# Nanobody variants against a Methylobacterium protein

A tryptophan, set in a loop among alanine, histidine and glycine residues, was the most distinctive residue of the site. The target was a Methylobacterium protein of unassigned function, and the binder was a 123-residue nanobody (VHH). All structures and binding effects were computed rather than measured, so they may be mistaken.

Target sequence: MCHRLQILIALTLFAFPVQAAGPGRQATGIFERKEDGYEQGVVVKASGASGYVAEFSVGSRGCGGGVTMKGRSTGPRTILFSKTENGQTCRIMARYSPDLRSVALEEDGCLAWHGASCEFQGTLTRKGR

Starting nanobody: AVQLQASGGGFVQPGGSLRLSCAASGFTSPILEMGWFRQAPGKEREFVSAIQLIDGRTYYADSVKGRFTISRDNSKNTVYLQMNSLRAEDTATYYCAAGTRPSSGLFGFQFYWGQGTQVTVSS

This is the structural model for those sequences.
């Protein structure tokens, strides 16, 4: 078992800790998408050496949502955020552009955190410097 | 105190029908949406249906489209879920939920949950 894992891990894990080299501190900031009557946002902050905390928001005249979630890097420009509450897990994958000035969000399981006619999913652009 | 009182659950054979009701009381902010989630033992809670109280638009999970109908009374304080053509996989605790705008946030719903009502579909 250990010998098989070591052979299989030779590319992935054992000899060096395979850290998902994340997008670093430049992933932090405020990202928004604004359309007439529909707004999305995320505030991304660092949490510890390699973690993140993000506050996601969405709003329109008849719909809204918000969730604060912990995240960890899953690749050089990707962070997976998750939260479990009341037996339901919301997941948001954040995929950053190469210059880290925009982020594409994809959600799964988040309908307990926003209304049915709006979503966290979207491509948001960094605001401010 | 905010309350969501769900009722109408029960035992029914496959192919049968049930009607769930959820009455909202004690809300100080306007309710923007009401709806239903369900949770079977050992599974995550899942969305079933919702109605926007401003304009009456309705939304359904794919698994219930064509079988379930959400509606509201004229006061917009009570919503109903008519469940037809019930199947064994519809067996779950059904939770009423209501969303209001949070008092301090720019966007979002403040979600409130009812106690749940059991629906059991078995021959």
């Amino acid at each position: 078992m250990c010998h098989r894992l070591q052979i299989l891990i030779a590319l992935t894990l054992f000899a060096f800790p395979v850290q998902a080299a994340g997008p670093g501190r430049q992933a932090t900031g405020i990202f928004e998408r604004k359309e007439d009557g529909y707004e999305q946002g995320v505030v991304v902050k660092a949490s510890g050496a390699s973690g993140y905390v993000a506050e996601f928001s969405v709003g329109s005249r008849g719909c809204g949502g918000g969730v604060t979630m912990k995240g960890r890097s899953t690749g050089p420009r990707t962070i997976l955020f998750s939260k479990t509450e009341n037996g339901q897990t919301c997941r948001i994958m954040a995929r950053y552009s190469p210059d880290l000035r925009s982020v594409a969000l994809e959600e799964d399981g988040c309908l307990a955190w926003h209304g049915a006619s709006c979503e966290f999913q979207g491509t948001l652009t960094r605001k401010g410097r | 105190a905010v309350q969501l009182q769900a009722s109408g659950g029960g035992f029914v054979q496959p192919g049968g029908s049930l009607r769930l009701s959820c009455a909202a009381s004690g809300f100080t902010s306007p309710i923007l949406e009401m709806g239903w989630f369900r949770q079977a033992p050992g599974k995550e809670r899942e969305f079933v249906s919702a109605i926007q109280l401003i304009d009456g638009r309705t939304y359904y999970a794919d698994s219930v489209k064509g079988r379930f109908t959400i509606s509201r009374d004229n006061s917009k304080n009570t919503v109903y879920l008519q469940m037809n053509s019930l199947r064994a996989e519809d067996t779950a605790t059904y939770y009423c939920a209501a969303g209001t705008r949070p008092s301090s946030g720019l966007f979002g719903f403040q979600f409130y949950w009812g106690q749940g009502t059991q629906v059991t579909v078995s021959s």

Numbering runs sequentially along each chain and follows no antibody scheme. Each step mutated the best design so far, called the reference, and was compared with it. Every mutation was in the nanobody.

## Step 1: Glu33Leu

Glu33Leu was predicted to weaken binding greatly. In the reference, Glu33 of CDR1 lay against target Gly115 and hydrogen-bonded to the backbone of target Ala116. The variant could not be placed reliably on the target. A leucine side chain cannot form that hydrogen bond, which may explain the loss, and Glu33 stayed.

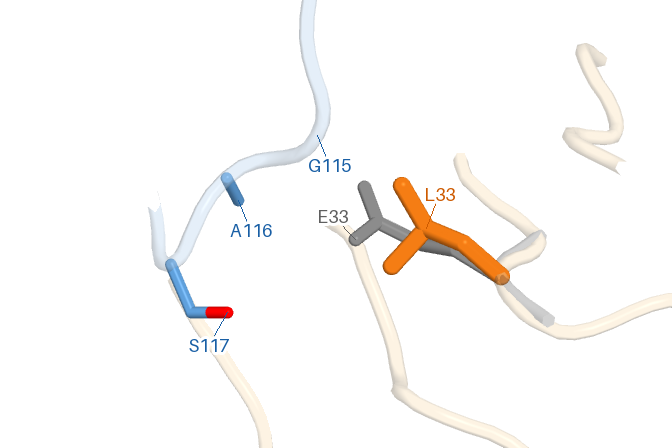
Glu33Leu overlaid on the reference pose, with the old side chain in gray, the new one in orange and target Gly115, Ala116 and Ser117 in blue. These views use one predicted model apiece and draw its polar contacts as dashes; a bond that most other predictions lack is treated as absent in the text.

## Step 2: Gln52Tyr and Ile54Asp

Incorporating Gln52Tyr and Ile54Asp was expected to reduce affinity sharply. In CDR2, Gln52 had hydrogen-bonded to target Ser117, while Ile54 grazed target Arg61 and Gly62. No dependable complex emerged for the pair, which was dropped. The bulky ring, the new charge or both could have been responsible.

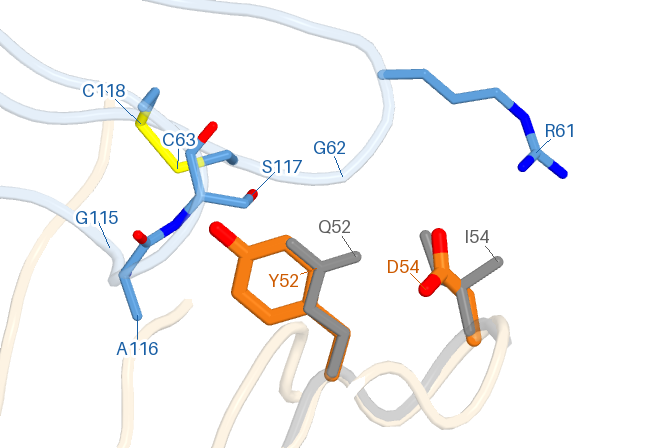
Gln52Tyr and Ile54Asp overlaid on the reference pose, near target Arg61 to Cys63 and Gly115 to Cys118.

## Step 3: Phe109Pro

As modelled, Phe109Pro was a large loss for binding. Phe109 of CDR3 had rested on target Cys63, Gly64 and Gly115, whereas the variant's position was uncertain. Glycines leave their backbone accessible to a flat ring. Proline probably could not cover that surface and may also have bent CDR3, so Phe109 remained.

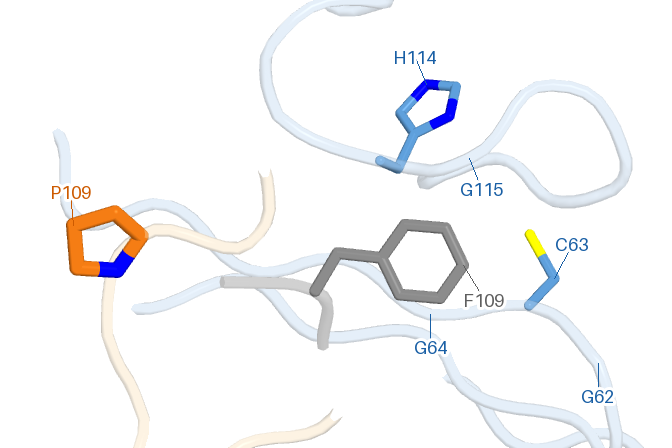
Phe109Pro overlaid on the reference pose, beside target Gly62 to Gly64, His114 and Gly115.

## Step 4: Ile54Glu and Phe111Pro

With Ile54Glu and Phe111Pro in the binder, the complex was predicted to be far less stable. Phe111 of CDR3 had lain along target Ala112, Trp113 and His114, while Ile54 made only glancing contact. The variant had no trustworthy binding geometry and was set aside. Losing the ring seemed the likelier cause, although neither mutation was tested alone.

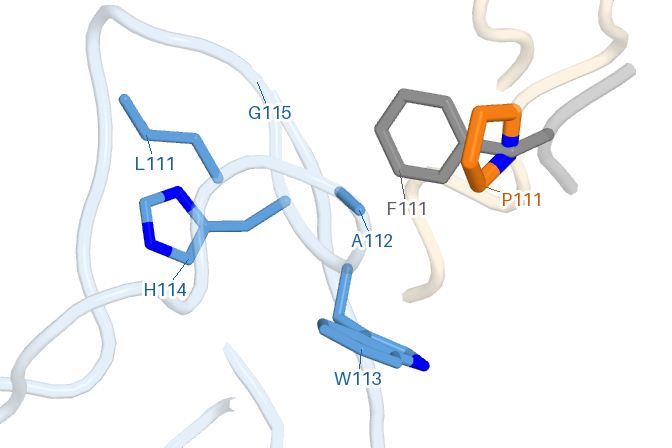
Phe111Pro beside target Leu111 to Gly115.

## Step 5: Phe109Leu

The Phe109Leu variant's computed affinity was much lower than that of the reference. The ring's contacts with target Cys63, Gly64 and Gly115 gave way to an uncertain placement, and the mutation was not kept. Leucine is hydrophobic but smaller and branched, which suggested that this position needed the size or flatness of a ring.

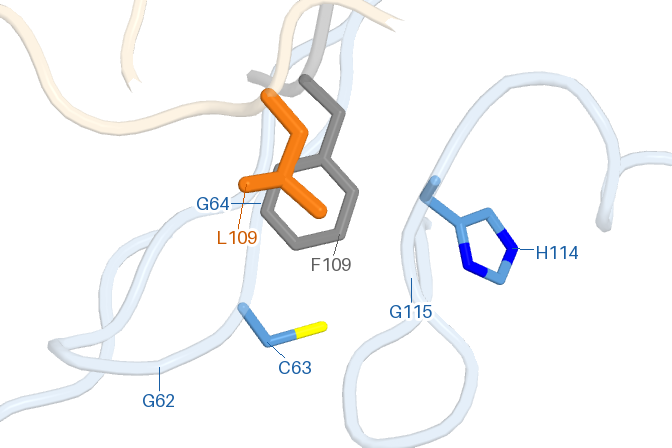
Phe109Leu with target Gly62 to Gly64, His114 and Gly115.

## Step 6: Leu32Tyr and Phe111Gly

Leu32Tyr with Phe111Gly severely weakened predicted binding. Leu32 of CDR1 had only brushed target Gly62, while Phe111 had covered target Ala112 to His114. The variant found no convincing fit and was discarded. Glycine removed the ring and may have loosened CDR3, but the larger residue at position 32 could also have contributed.

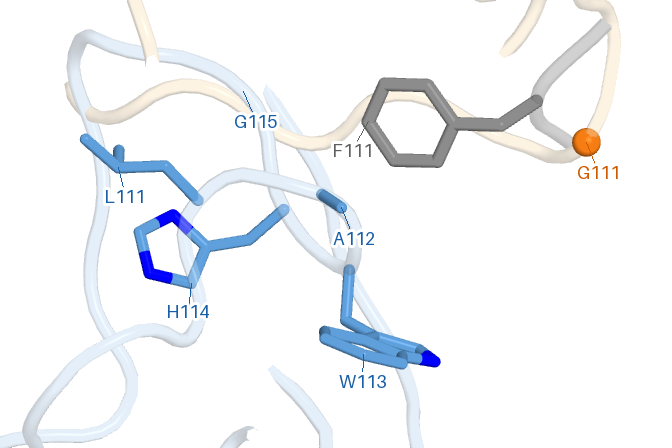
Phe111Gly overlaid on the reference pose, next to target Leu111 to Gly115.

## Step 7: Tyr59Trp

Incorporating Tyr59Trp was expected to leave affinity about the same. Tryptophan at this CDR2 position sat against target Ala116 and Ser117, as tyrosine had, so either ring appeared to serve. Elsewhere, hydrogen bonds disappeared between binder Glu44 and the target Thr89 backbone, the binder Arg45 backbone and target Gln88, and binder Arg101 and the target Arg61 backbone. The reference kept Tyr59.

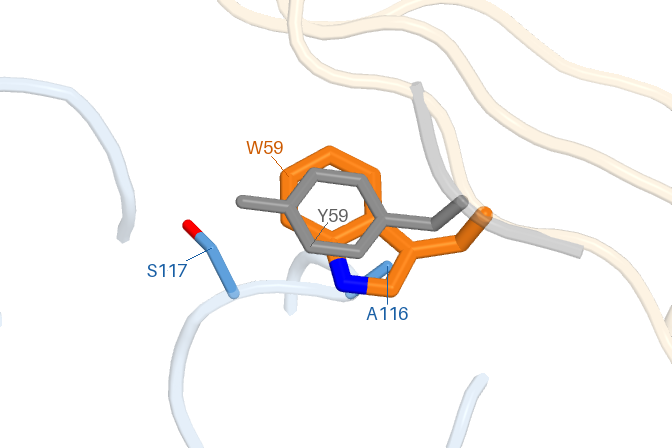
Tyr59Trp with target Ala116 and Ser117.

## Step 8: Phe107Tyr

By the prediction, Phe107Tyr made little difference to binding. Phe107 of CDR3 had contacted the target's strands at Glu39, Val58 and Gly59. Tyrosine kept Glu39 and Val58 and exchanged Gly59 for Ser57, while binder Phe111 lost contact with target Trp113. The added hydroxyl seemed to be tolerated on this partly polar surface, but it was not adopted.

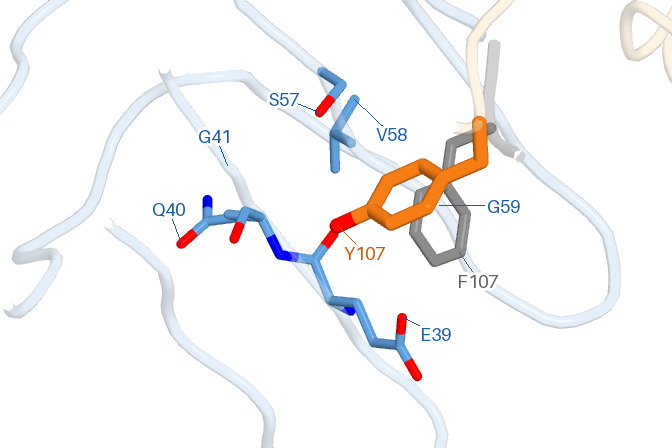
Phe107Tyr near target Glu39 to Gly41 and Ser57 to Gly59.

## Step 9: Ile54Leu and Phe109Val

Once the binder acquired Ile54Leu and Phe109Val, the modelled complex was much less stable. Its geometry was too uncertain to show what became of the light contact with target Arg61 and Gly62, or of the packing against target Cys63, Gly64 and Gly115. The earlier single mutations at position 109 pointed to the missing ring, though Ile54Leu was not cleared. Neither was retained.

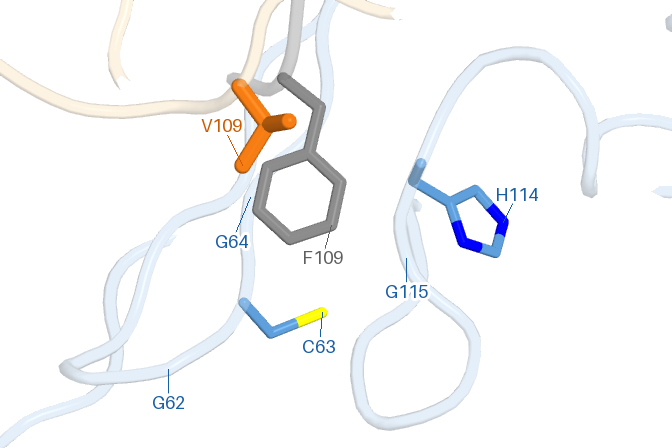
Phe109Val overlaid on the reference pose, with target Gly62 to Gly64, His114 and Gly115.

## Step 10: Tyr59Met

The Tyr59Met variant's predicted affinity was lower than the reference's. Tyrosine had lain across target Ala116 and Ser117, but with methionine the binder could not be positioned with confidence. Since tryptophan had been tolerated, a rigid aromatic face probably suited these small residues better than a flexible chain. Tyr59 stayed.

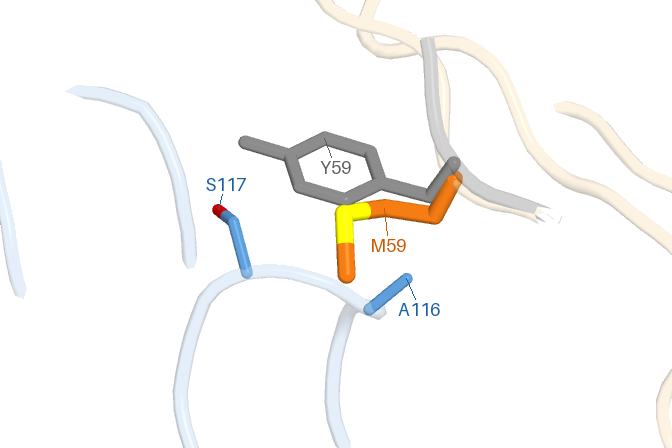
Tyr59Met beside target Ala116 and Ser117.

## Step 11: Gln52Asn

Gln52Asn was predicted to improve binding. Glutamine had hydrogen-bonded to target Ser117, whereas asparagine bonded to the backbone of target Gly62, in another loop. Asparagine carries the same amide on a shorter chain, so it may have fitted better and given up less freedom on binding. This variant became the reference.

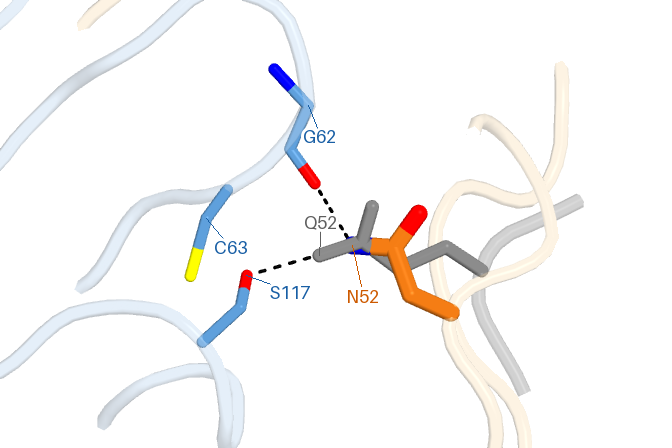
Gln52Asn with target Gly62, Cys63 and Ser117.

## Step 12: Phe109Thr

Incorporating Phe109Thr was expected to cut affinity steeply. In the new reference, Phe109 spanned target Cys63, Gly64, Gly65, His114 and Gly115. The threonine variant yielded no reliable arrangement and was dropped. Like proline, leucine and valine, this small polar residue presumably could not replace a broad aromatic face.

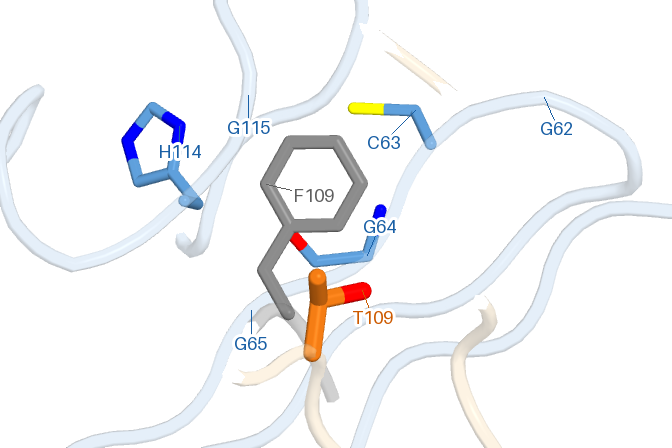
Phe109Thr near target Gly62 to Gly65, His114 and Gly115.

## Step 13: Leu32Asp and Gly108Ser

As computed, Leu32Asp with Gly108Ser was a loss for binding. Aspartate still lay against target Gly62, as leucine did in the reference. Gly108 of CDR3 had skimmed target Val58, Gly64 and Gly65, but serine made no consistent contact.

Elsewhere, binder Ile54 gained contact with target Arg61, but binder Arg101 lost its hydrogen bond to that residue's backbone. Binder Phe109 parted from target Gly115, and binder Phe111 from target Trp113. CDR3 may have shifted, though either mutation could have caused the loss. Neither was carried forward.

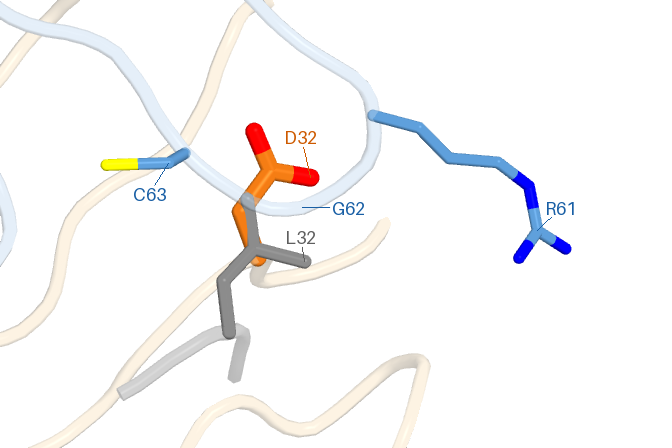
Leu32Asp with target Arg61, Gly62 and Cys63.

## Step 14: Gly99Leu

With Gly99Leu added, the complex was predicted to be more stable. Gly99 of CDR3 had made no lasting contact, and leucine only just reached target Gly64 and Gly115. Meanwhile, binder Phe107 lost contact with target Glu39, and binder Phe109 with target His114 and Gly115. These contacts did not explain the gain, although leucine may have stiffened the base of the loop. The mutation joined Gln52Asn in the reference.

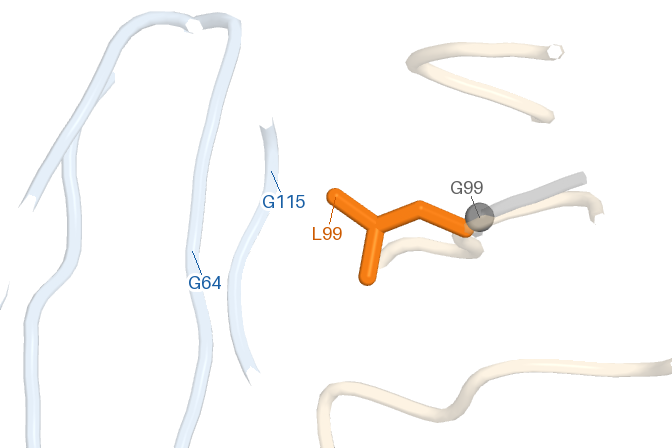
Gly99Leu near target Gly64 and Gly115.

## Step 15: Thr100Val and Pro102Ile

The variant with Thr100Val and Pro102Ile had a higher computed affinity than the reference. Neither CDR3 position touched the target consistently, before or after. However, binder Leu106 newly settled against target Glu39, Ser57 and Val58, suggesting an indirect effect on the loop's shape. Both mutations were kept, and their separate contributions remained unknown.

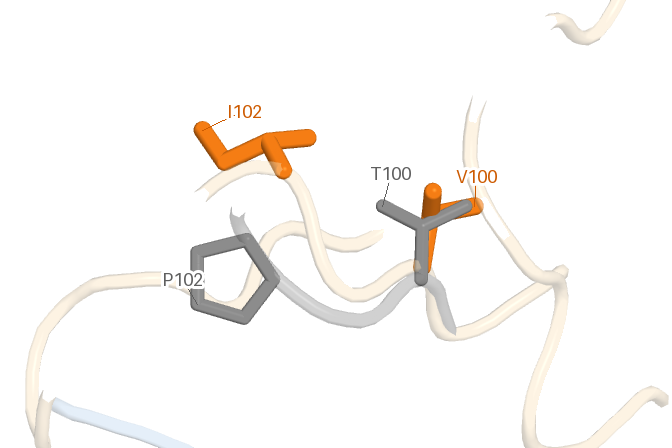
Thr100Val and Pro102Ile, with no target residue close enough to be drawn.

## The design with Gln52Asn, Gly99Leu, Thr100Val and Pro102Ile

The best design of the series combined these four mutations. It was predicted to bind far better than the starting nanobody, and its interface was modelled with confidence.

Final nanobody: AVQLQASGGGFVQPGGSLRLSCAASGFTSPILEMGWFRQAPGKEREFVSAINLIDGRTYYADSVKGRFTISRDNSKNTVYLQMNSLRAEDTATYYCAALVRISSGLFGFQFYWGQGTQVTVSS

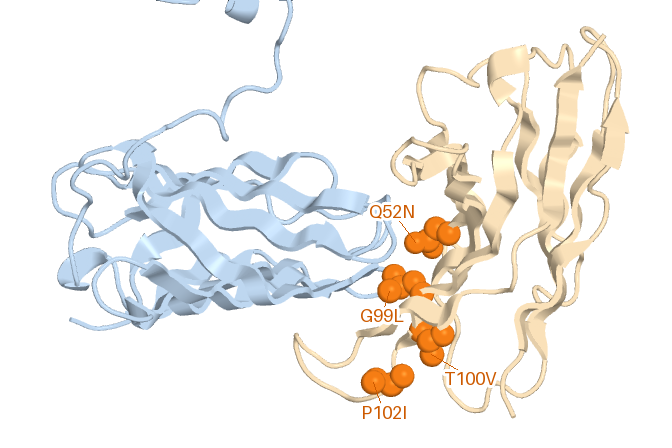
The whole final complex, with the target in pale blue, the binder in pale orange and the side chains that differ from the start as orange spheres.

## What the predictions favored for this target

The predictions favored aromatic side chains against the target's loops. The clearest case was binder Phe109, which ended up on target Gly59, Cys63 and Gly64, and for which every smaller replacement tried fared much worse. Binder Phe111 appeared to play a similar part along target Ala112 to His114, although it was only mutated alongside other positions. Binder position 59 accepted tyrosine or tryptophan over target Ala116 and Ser117, and position 107 accepted phenylalanine or tyrosine against the strands.

The favored polar side chains reached the target's backbone, with binder Glu33 bonding to Ala116 and binder Asn52 to Gly62. Within CDR3, the models preferred leucine at 99 and the combination of valine at 100 and isoleucine at 102, with Leu106 lying on the target's strands. The framework also contributed, though it was never varied: binder Phe37, Phe47 and Trp113 covered the hydrophobic patch at target Leu111 and Ala112, while binder Glu44 and Arg45 hydrogen-bonded to target Thr89 and Gly87, respectively.

The predictions argued against giving up the rings at binder positions 109, 59 and probably 111, and against putting leucine at 33. They also disfavored Gln52Tyr with Ile54Asp and Leu32Asp with Gly108Ser, each judged only as a pair.